# A nanobody against methylated-DNA--[protein]-cysteine S-methyltransferase

The surface this nanobody covers is a patch of helices and loops on methylated-DNA--[protein]-cysteine S-methyltransferase from Patescibacteria bacterium, where exposed hydrophobic side chains lie among charged ones. All structures and binding outcomes here are computed, and none is measured.

Target sequence: MNRFQYRVLKLTSEIPKGSITTYKILAEKLGTKAYKAVGSALKNNPTPIIIPCHRVVKSNGELGGFSSKVYRKEDLLREEGIEIKNNKIINFKERVYRF

Starting nanobody: QVQLQESGGGLVQAGGSLTLSCAVSGLTVRPNVMGWFRQAPGKEREFVAAIVVSRDYTYYTDSVKGRFTISRDNAKNTVFLQMNSLKPEDTAVYYCAAVFFLDDYETGPVSLELYWGQGTQVTVSS

Modelled complex:
């Protein structure tokens, strides 16, 4: 994997259960505005769930993409106590984890 | 070479308890995340529990929350899964997993390495 994806996944591994972060926050923590590149790095996560890419969402509170054969992003987040309506996180600002 | 060695599986009656352990050897660095997955016959391997080593954060799949506890030995690269109030639906092969973020110095290659144990059978009879 390239060093950018490595850094994205390493930060993602630190997001606690019941919290989310955003593609923007991850990118800014890495000193970049490459938000799409962060999304691509997370899409290609070889170990979803154990590296919790499902906890990364859009800045507007929408869930964004997720790839898994077994799990849906919405279901994983709800299992963590996060409420979702109309593809958006309820109480979004209170759920945001900042590194 | 990295080795993950599970132990503690077996046959138990519903309502019983088991403790699984997993030791990681073969690298000088600590894993970043350790965890447990399980696979019932004819099903995909599913996540059970994980611990983020740097922060001791734990998280669980909903079906085991309140019954299973993941922990680790501070002195060793060993993770435990305490399984209480076992149900027949917990019957599966349980796999230890370890995730390493490897950085061969600032200019070298980087990798995310996922290692699996061979698995240990847990069978819960009704």
């Amino acid at each position: 994997m390239n060093r950018f994806q490595y850094r994205v996944l390493k930060l993602t591994s630190e997001i606690p259960k019941g919290s989310i972060t955003t593609y923007k926050i991850l990118a800014e923590k890495l000193g970049t505005k490459a938000y799409k590149a962060v999304g691509s790095a997370l899409k290609n996560n070889p170990t979803p769930i154990i590296i919790p890419c499902h906890r990364v969402v859009k800045s507007n509170g929408e869930l964004g993409g997720f790839s898994s054969k077994v799990y849906r992003k919405e279901d994983l987040l709800r299992e963590e106590g996060i409420e979702i309506k109309n593809n958006k996180i309820i109480n979004f600002k209170e759920r945001v984890y900042r590194f | 070479q990295v080795q993950l060695q599970e132990s503690g599986g077996g046959l138990v009656q519903a309502g019983g308890s088991l403790t699984l352990s997993c030791a990681v050897s073969g690298l000088t660095v600590r894993p970043n995340v350790m965890g447990w997955f399980r696979q019932a016959p004819g099903k995909e391997r599913e996540f059970v529990a994980a611990i983020v080593v740097s922060r001791d954060y734990t998280y669980y799949t909903d079906s085991v929350k309140g019954r299973f506890t993941i922990s680790r030995d501070n002195a060793k690269n060993t993770v435990f899964l305490q399984m209480n109030s076992l149900k027949p639906e917990d019957t599966a092969v349980y796999y230890c997993a370890a995730v390493f973020f490897l950085d061969d110095y600032e200019t070298g290659p980087v990798s995310l390495e996922l290692y699996w144990g061979q698995g240990t059978q847990v069978t819960v009879s009704s």

Residues are numbered sequentially along each chain, without an antibody numbering scheme. At the start, the binder's CDR3 lies along target Arg3, Tyr6, Leu9 and Lys10, while CDR2 meets target Glu14, Pro16 and Lys17. Binder Val33, Phe37 and Val99 gather around target Ile50.

Every edit is made in the binder. Each mutant is built on and compared with the reference, the best design so far.

## Glutamate in place of Tyr59

Binding after this CDR2 edit is predicted to be about the same. Tyrosine rests against target Lys17 and hydrogen-bonds to the backbone of target Ile49 and Ile50. Glutamate gives up those bonds, stays against Lys17 and forms a salt bridge with target Arg55, but also approaches the like charge of target Glu80. Gains and losses appear to cancel, and the edit is not kept.

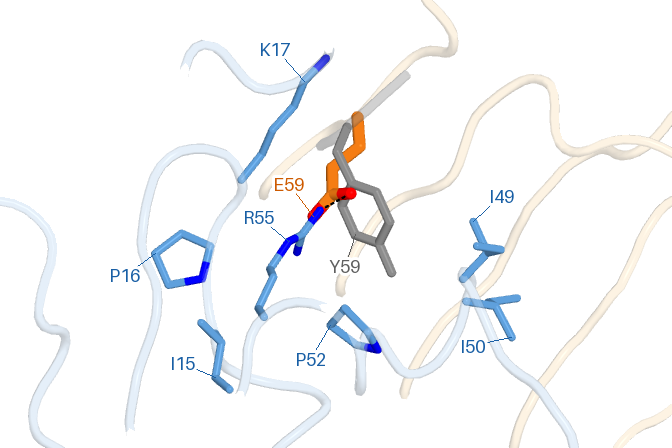
Glutamate in place of binder Tyr59 near target Lys17, Ile49, Ile50 and Arg55, with the old side chain gray, the new one orange and target residues blue. These views use one predicted model apiece and draw its polar contacts as dashes; only those that persist from model to model count as bonds in the text.

## Arginine in place of Ser111, valine in place of Leu112

If these CDR3 edits were made, predicted binding would be essentially untouched. Position 111 only grazes the target with either side chain. Leu112 contacts target Met1, Leu9 and Pro46, whereas valine contacts Met1 and Tyr6, perhaps an even exchange of hydrophobic partners. The reference stays.

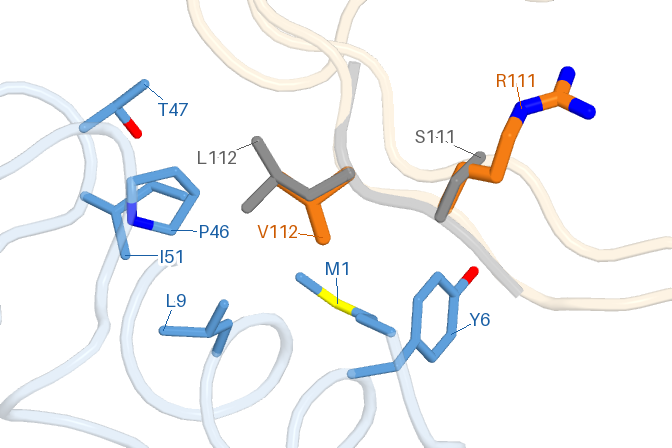
Valine in place of binder Leu112 and arginine in place of Ser111, with target Met1, Tyr6, Leu9 and Pro46.

## Glutamate in place of Asp103, isoleucine in place of Glu113, glutamine in place of Leu114

The computed verdict on these CDR3 edits is reduced binding. In the reference, Asp103 forms a salt bridge with target Arg3, Leu114 leans on target Thr47, and Glu113 has no lasting partner on the target. The mutant cannot be placed reliably, so contacts do not explain the loss. It is dropped.

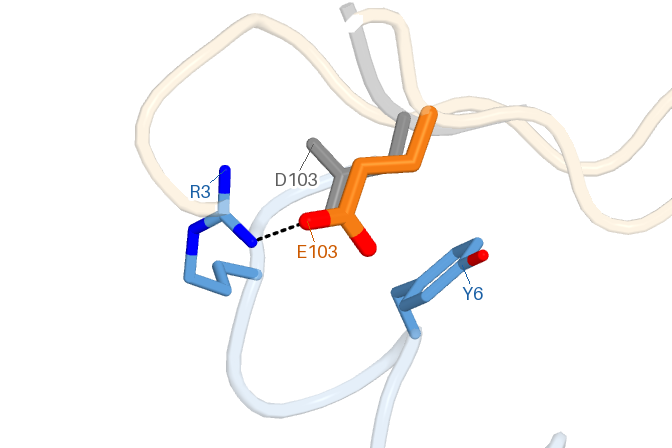
Glutamate in place of binder Asp103, with target Arg3 and Tyr6.

## Glutamate in place of Tyr59, asparagine in place of Asp103, valine in place of Leu112

This mutant, set against the reference, is predicted to be a stronger binder. Glu59 again trades the tyrosine's hydrogen bonds for a salt bridge with target Arg55, and now also bonds to the backbone of target Lys17. Binder Tyr60 and Asp62 engage that lysine too. Asn103 replaces the salt bridge to target Arg3 with a hydrogen bond, and Val112 keeps the leucine's partners.

The richer network around Lys17 may explain the gain, though no single edit can be credited. All three enter the reference.

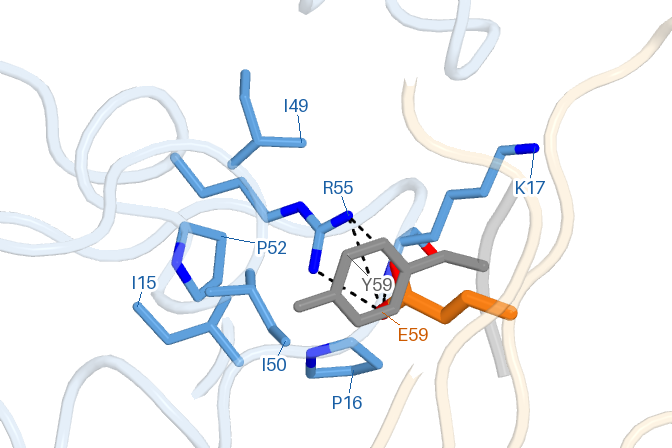
Glutamate in place of binder Tyr59, with target Lys17, Ile49, Ile50 and Arg55.

## Glutamate in place of Phe101, lysine in place of Tyr105

With these CDR3 edits, the modelled complex weakens greatly. Phe101 lies against target Tyr6, Leu9, Lys10 and Ile51, while Tyr105 only brushes target Arg3. The mutant has no dependable bound arrangement and is discarded. A carboxylate in the ring's largely nonpolar site is the likelier cause, since burying a charge costs it its water.

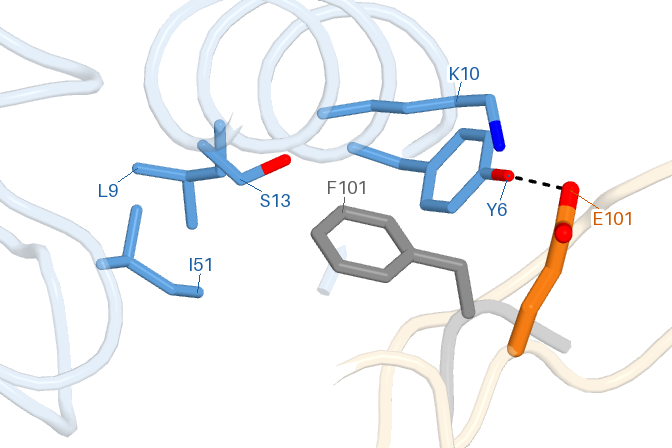
Glutamate in place of binder Phe101, with target Tyr6, Leu9, Lys10 and Ile51.

## Glutamate in place of Gly35, glutamate in place of Ser54, alanine in place of Val110

The binder bearing these edits is predicted to engage the target far less tightly than the reference does. Gly35 in CDR1 just reaches target Ile50, Ser54 in CDR2 makes no persistent contact, and Val110 in CDR3 covers target Arg3 and Tyr6. A bulky charge near Ile50 or lost packing at 110 could be responsible, but the mutant's placement is too uncertain to tell. None is kept.

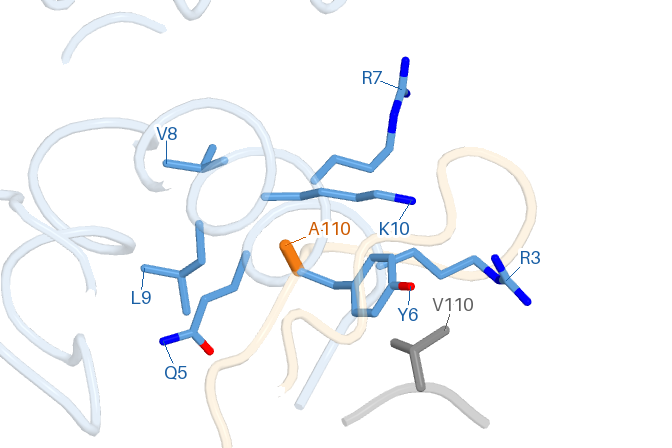
Alanine in place of binder Val110, laid onto the reference pose, with target Arg3, Tyr6 and Leu9.

## Threonine in place of Val52

Binding after this CDR2 edit is predicted to be weaker. The two side chains are similar in shape, and both merely skim target Ser13, so the direct contact explains little. Nearby, binder Tyr57 and Glu59 lose their hydrogen bonds to the backbone of target Lys17, which may account for the decline. Valine stays.

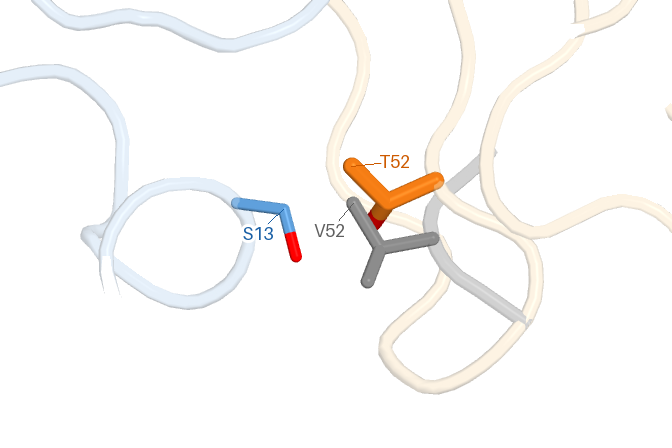
Threonine in place of binder Val52, with target Ser13.

## Tyrosine in place of Val52, proline in place of Leu114

If these edits were made, computed binding would be greatly improved. Where valine hardly reaches target Ser13, the longer tyrosine hydrogen-bonds to the backbone of target Ile50. Proline keeps the leucine's contact with target Thr47 and adds Pro46, and its ring may also stiffen CDR3. Binder Arg55 gains a bond to the Ser13 backbone. Either edit or both could supply the gain, and both join the reference.

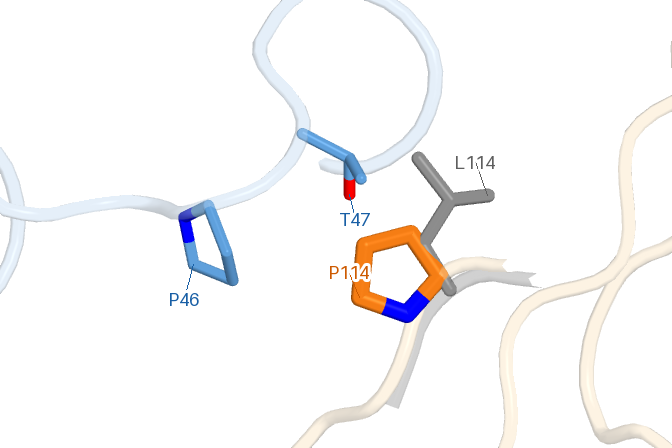
Proline in place of binder Leu114, with target Pro46 and Thr47.

## Aspartate in place of Tyr57, histidine in place of Phe101, asparagine in place of Gly108

The computed verdict on these edits is sharply reduced binding. Asp57 loses the tyrosine's contact with target Pro16 and its bond to the Lys17 backbone. His101, smaller and more polar than phenylalanine, leaves target Leu9 and Ile51 and only grazes Tyr6 and Lys10. Asn108 loses the glycine's backbone bond to target Arg3. Each loss could contribute, and the reference stands.

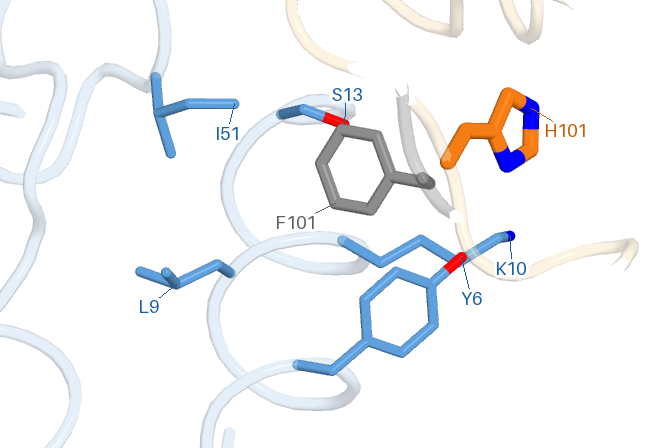
Histidine in place of binder Phe101, with target Tyr6, Leu9, Lys10 and Ile51.

## Isoleucine in place of Val33

This CDR1 mutant, set against the reference, is predicted to be a stronger binder. Both side chains contact target Ile50, and binder Ala50 now meets it as well. Isoleucine keeps valine's branching and adds a carbon, probably filling the space around that hydrophobic residue more snugly. The mutant becomes the reference.

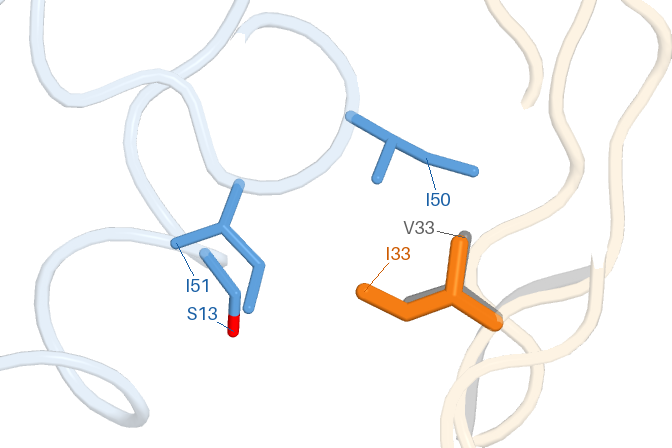
Isoleucine in place of binder Val33, with target Ser13, Ile50 and Ile51.

## Tryptophan in place of Tyr57, tyrosine in place of Phe101

With these aromatic exchanges, the modelled complex weakens greatly. Trp57 still covers target Pro16 but loses the bond to the Lys17 backbone. Tyr101 keeps target Tyr6 and Lys10 and hydrogen-bonds to Ser13, yet leaves Leu9 and Ile51. Binder Val99 also parts from target Ile50. The hydroxyl may pull the ring from its hydrophobic seat, though the edits are not separated. Neither is kept.

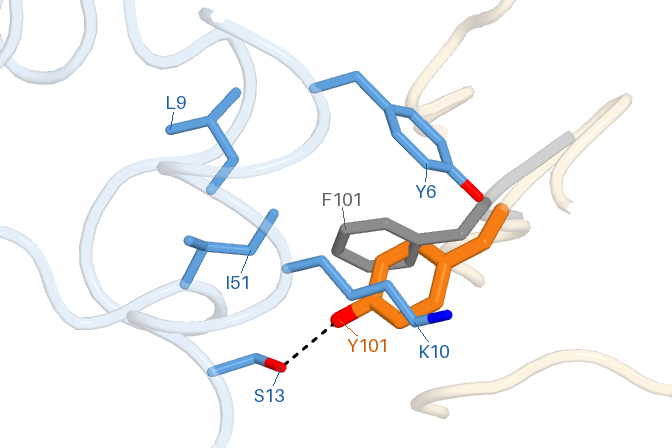
Tyrosine in place of binder Phe101, with target Tyr6, Leu9, Lys10, Ser13 and Ile51.

## Serine in place of Val99

The binder bearing this CDR3 edit is predicted to engage the target far less tightly than the reference does. Valine presses against target Ile50, whereas serine makes only glancing contact with Thr47, Ile50 and Ile51. Binder Ala50 loses Ile50 too, and Asn103 loses its bond to target Arg3. A small polar side chain probably leaves the hydrophobic cluster underfilled. Valine stays.

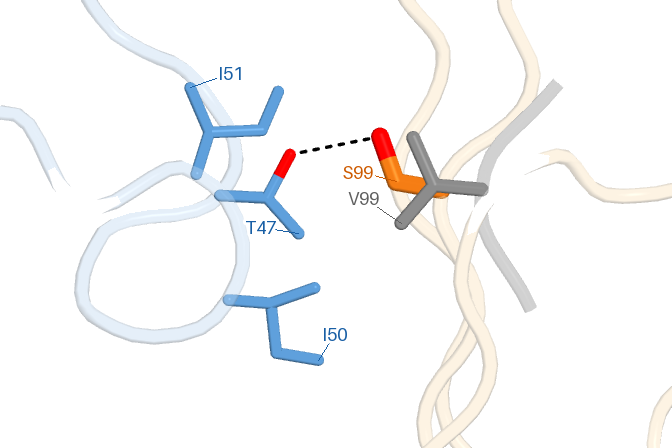
Serine in place of binder Val99, with target Thr47, Ile50 and Ile51.

## Tryptophan in place of Arg55, aspartate in place of Asn103

Binding after these edits is predicted to be about the same. Binder Trp55 gives up the arginine's bond to the target Ser13 backbone, keeps Glu14 and adds Pro16. Asp103 restores the salt bridge to target Arg3, while binder Tyr105 and Glu106 lose their backbone bonds to it. The exchanges seem to balance, and the reference is unchanged.

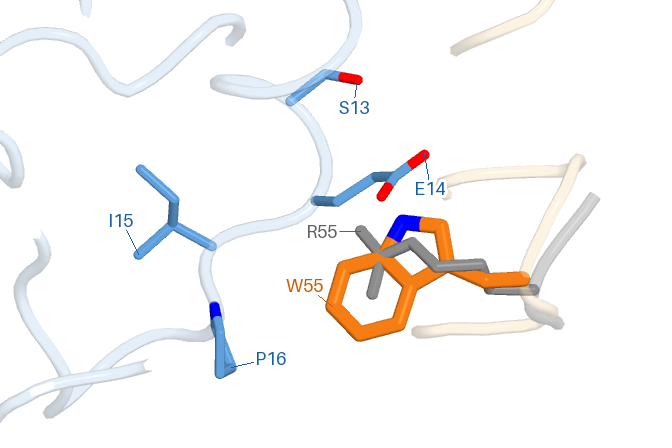
Tryptophan in place of binder Arg55, with target Ser13, Glu14 and Pro16.

## Tyrosine in place of Glu59

If this reversion were made, predicted binding would be severely compromised. Tyrosine contacts target Lys17 and hydrogen-bonds to Glu80, but gives up the salt bridge to target Arg55 and the bond to the Lys17 backbone. Binder Tyr60 and Asp62 release Lys17 as well.

Glutamate made little difference in the starting design, so its value apparently depends on the surrounding network. It is retained.

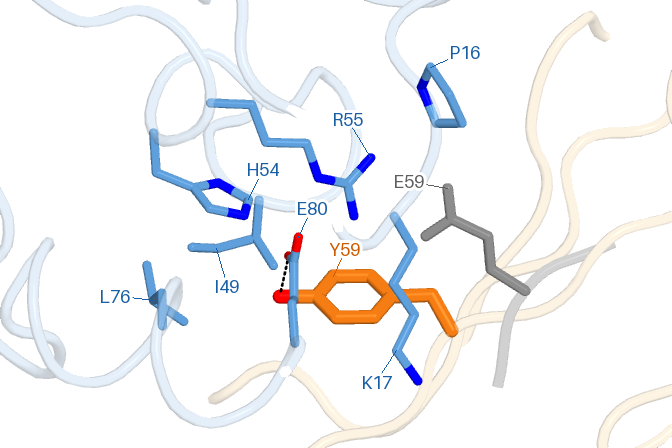
Tyrosine in place of binder Glu59, with target Lys17, Arg55 and Glu80.

## Leucine in place of Ile33, phenylalanine in place of Gly108

The computed verdict on this pair is sharply reduced binding. Leu33 still meets target Ile50 and also reaches Ser13, but binder Val99 loses Ile50. Phe108 only skims target Arg3, without the glycine's backbone bond. Different branching at 33 may disturb the cluster, or CDR3 may need glycine's flexibility. Neither edit is kept.

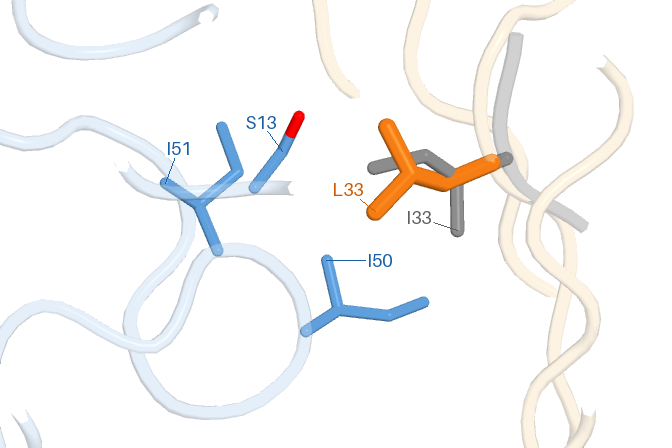
Leucine in place of binder Ile33, with target Ser13, Ile50 and Ile51.

## Glutamine in place of Phe101

This mutant, set against the reference, is predicted to be a far weaker binder. The ring that spans target Tyr6, Leu9, Lys10 and Ile51 is gone, and no reliable binding position emerges. This lone edit adds no charge, which suggests that the site needs the nonpolar ring itself. Phenylalanine stays.

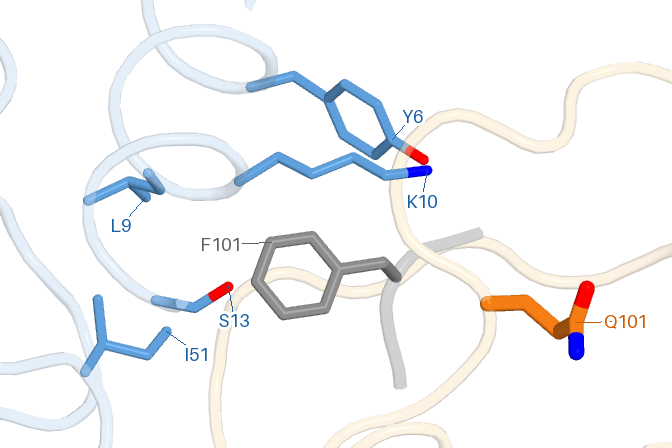
Glutamine in place of binder Phe101, laid onto the reference pose, with target Tyr6, Leu9, Lys10 and Ile51.

## Threonine in place of Tyr52, arginine in place of Tyr57, glycine in place of Ser111

With these edits, the modelled complex weakens greatly. Thr52 lacks the tyrosine's bond to the backbone of target Ile50. Arg57 stays on target Pro16 but bonds to the backbone of Glu14 instead of Lys17. Position 111 remains marginal to the interface, so the CDR2 edits are the likelier causes. The mutant is set aside.

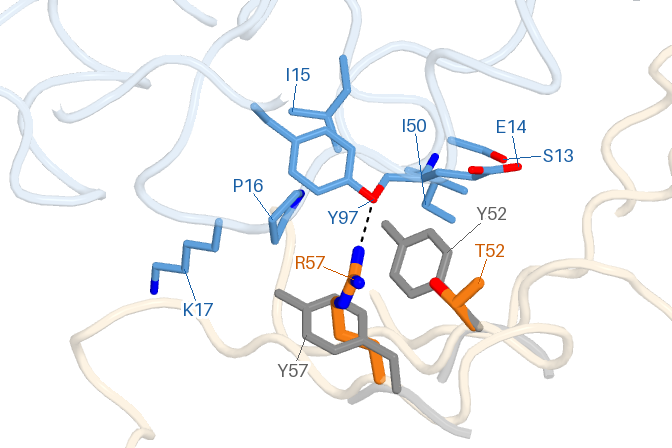
Arginine in place of binder Tyr57 and threonine in place of Tyr52, with target Glu14, Pro16, Lys17 and Ile50.

## The final design

The best design overall carries Ile33, Tyr52, Glu59, Asn103, Val112 and Pro114. It is predicted to bind far better than the starting nanobody, through a confidently modelled interface.

Final nanobody: QVQLQESGGGLVQAGGSLTLSCAVSGLTVRPNIMGWFRQAPGKEREFVAAIYVSRDYTEYTDSVKGRFTISRDNAKNTVFLQMNSLKPEDTAVYYCAAVFFLNDYETGPVSVEPYWGQGTQVTVSS

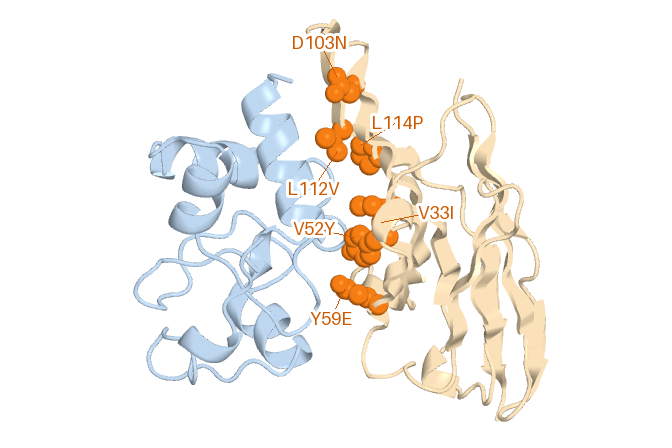
The whole final complex, with the target pale blue, the binder pale orange and side chains that differ from the start as orange spheres.

## What this target wants from a binder

The predictions favor close hydrophobic packing at two sites. Around target Ile50, they prefer isoleucine at binder position 33 and valine at 99. Against target Tyr6, Leu9, Lys10 and Ile51, they prefer phenylalanine at 101, and every mutant replacing it fares far worse.

They also favor glutamate at 59, paired with target Arg55 and supported by the binder's Tyr60 and Asp62 at target Lys17. Tyrosines at 52 and 57 reach the target backbone, proline at 114 meets target Pro46 and Thr47, and glycine at 108 bonds to target Arg3, although these preferences rest on combined edits. Binder positions 55, 103, 111 and 112 appear more tolerant.

The predictions argue against polar side chains at 99 or 101, threonine at 52, and edits that loosen the hydrogen bonds around target Lys17.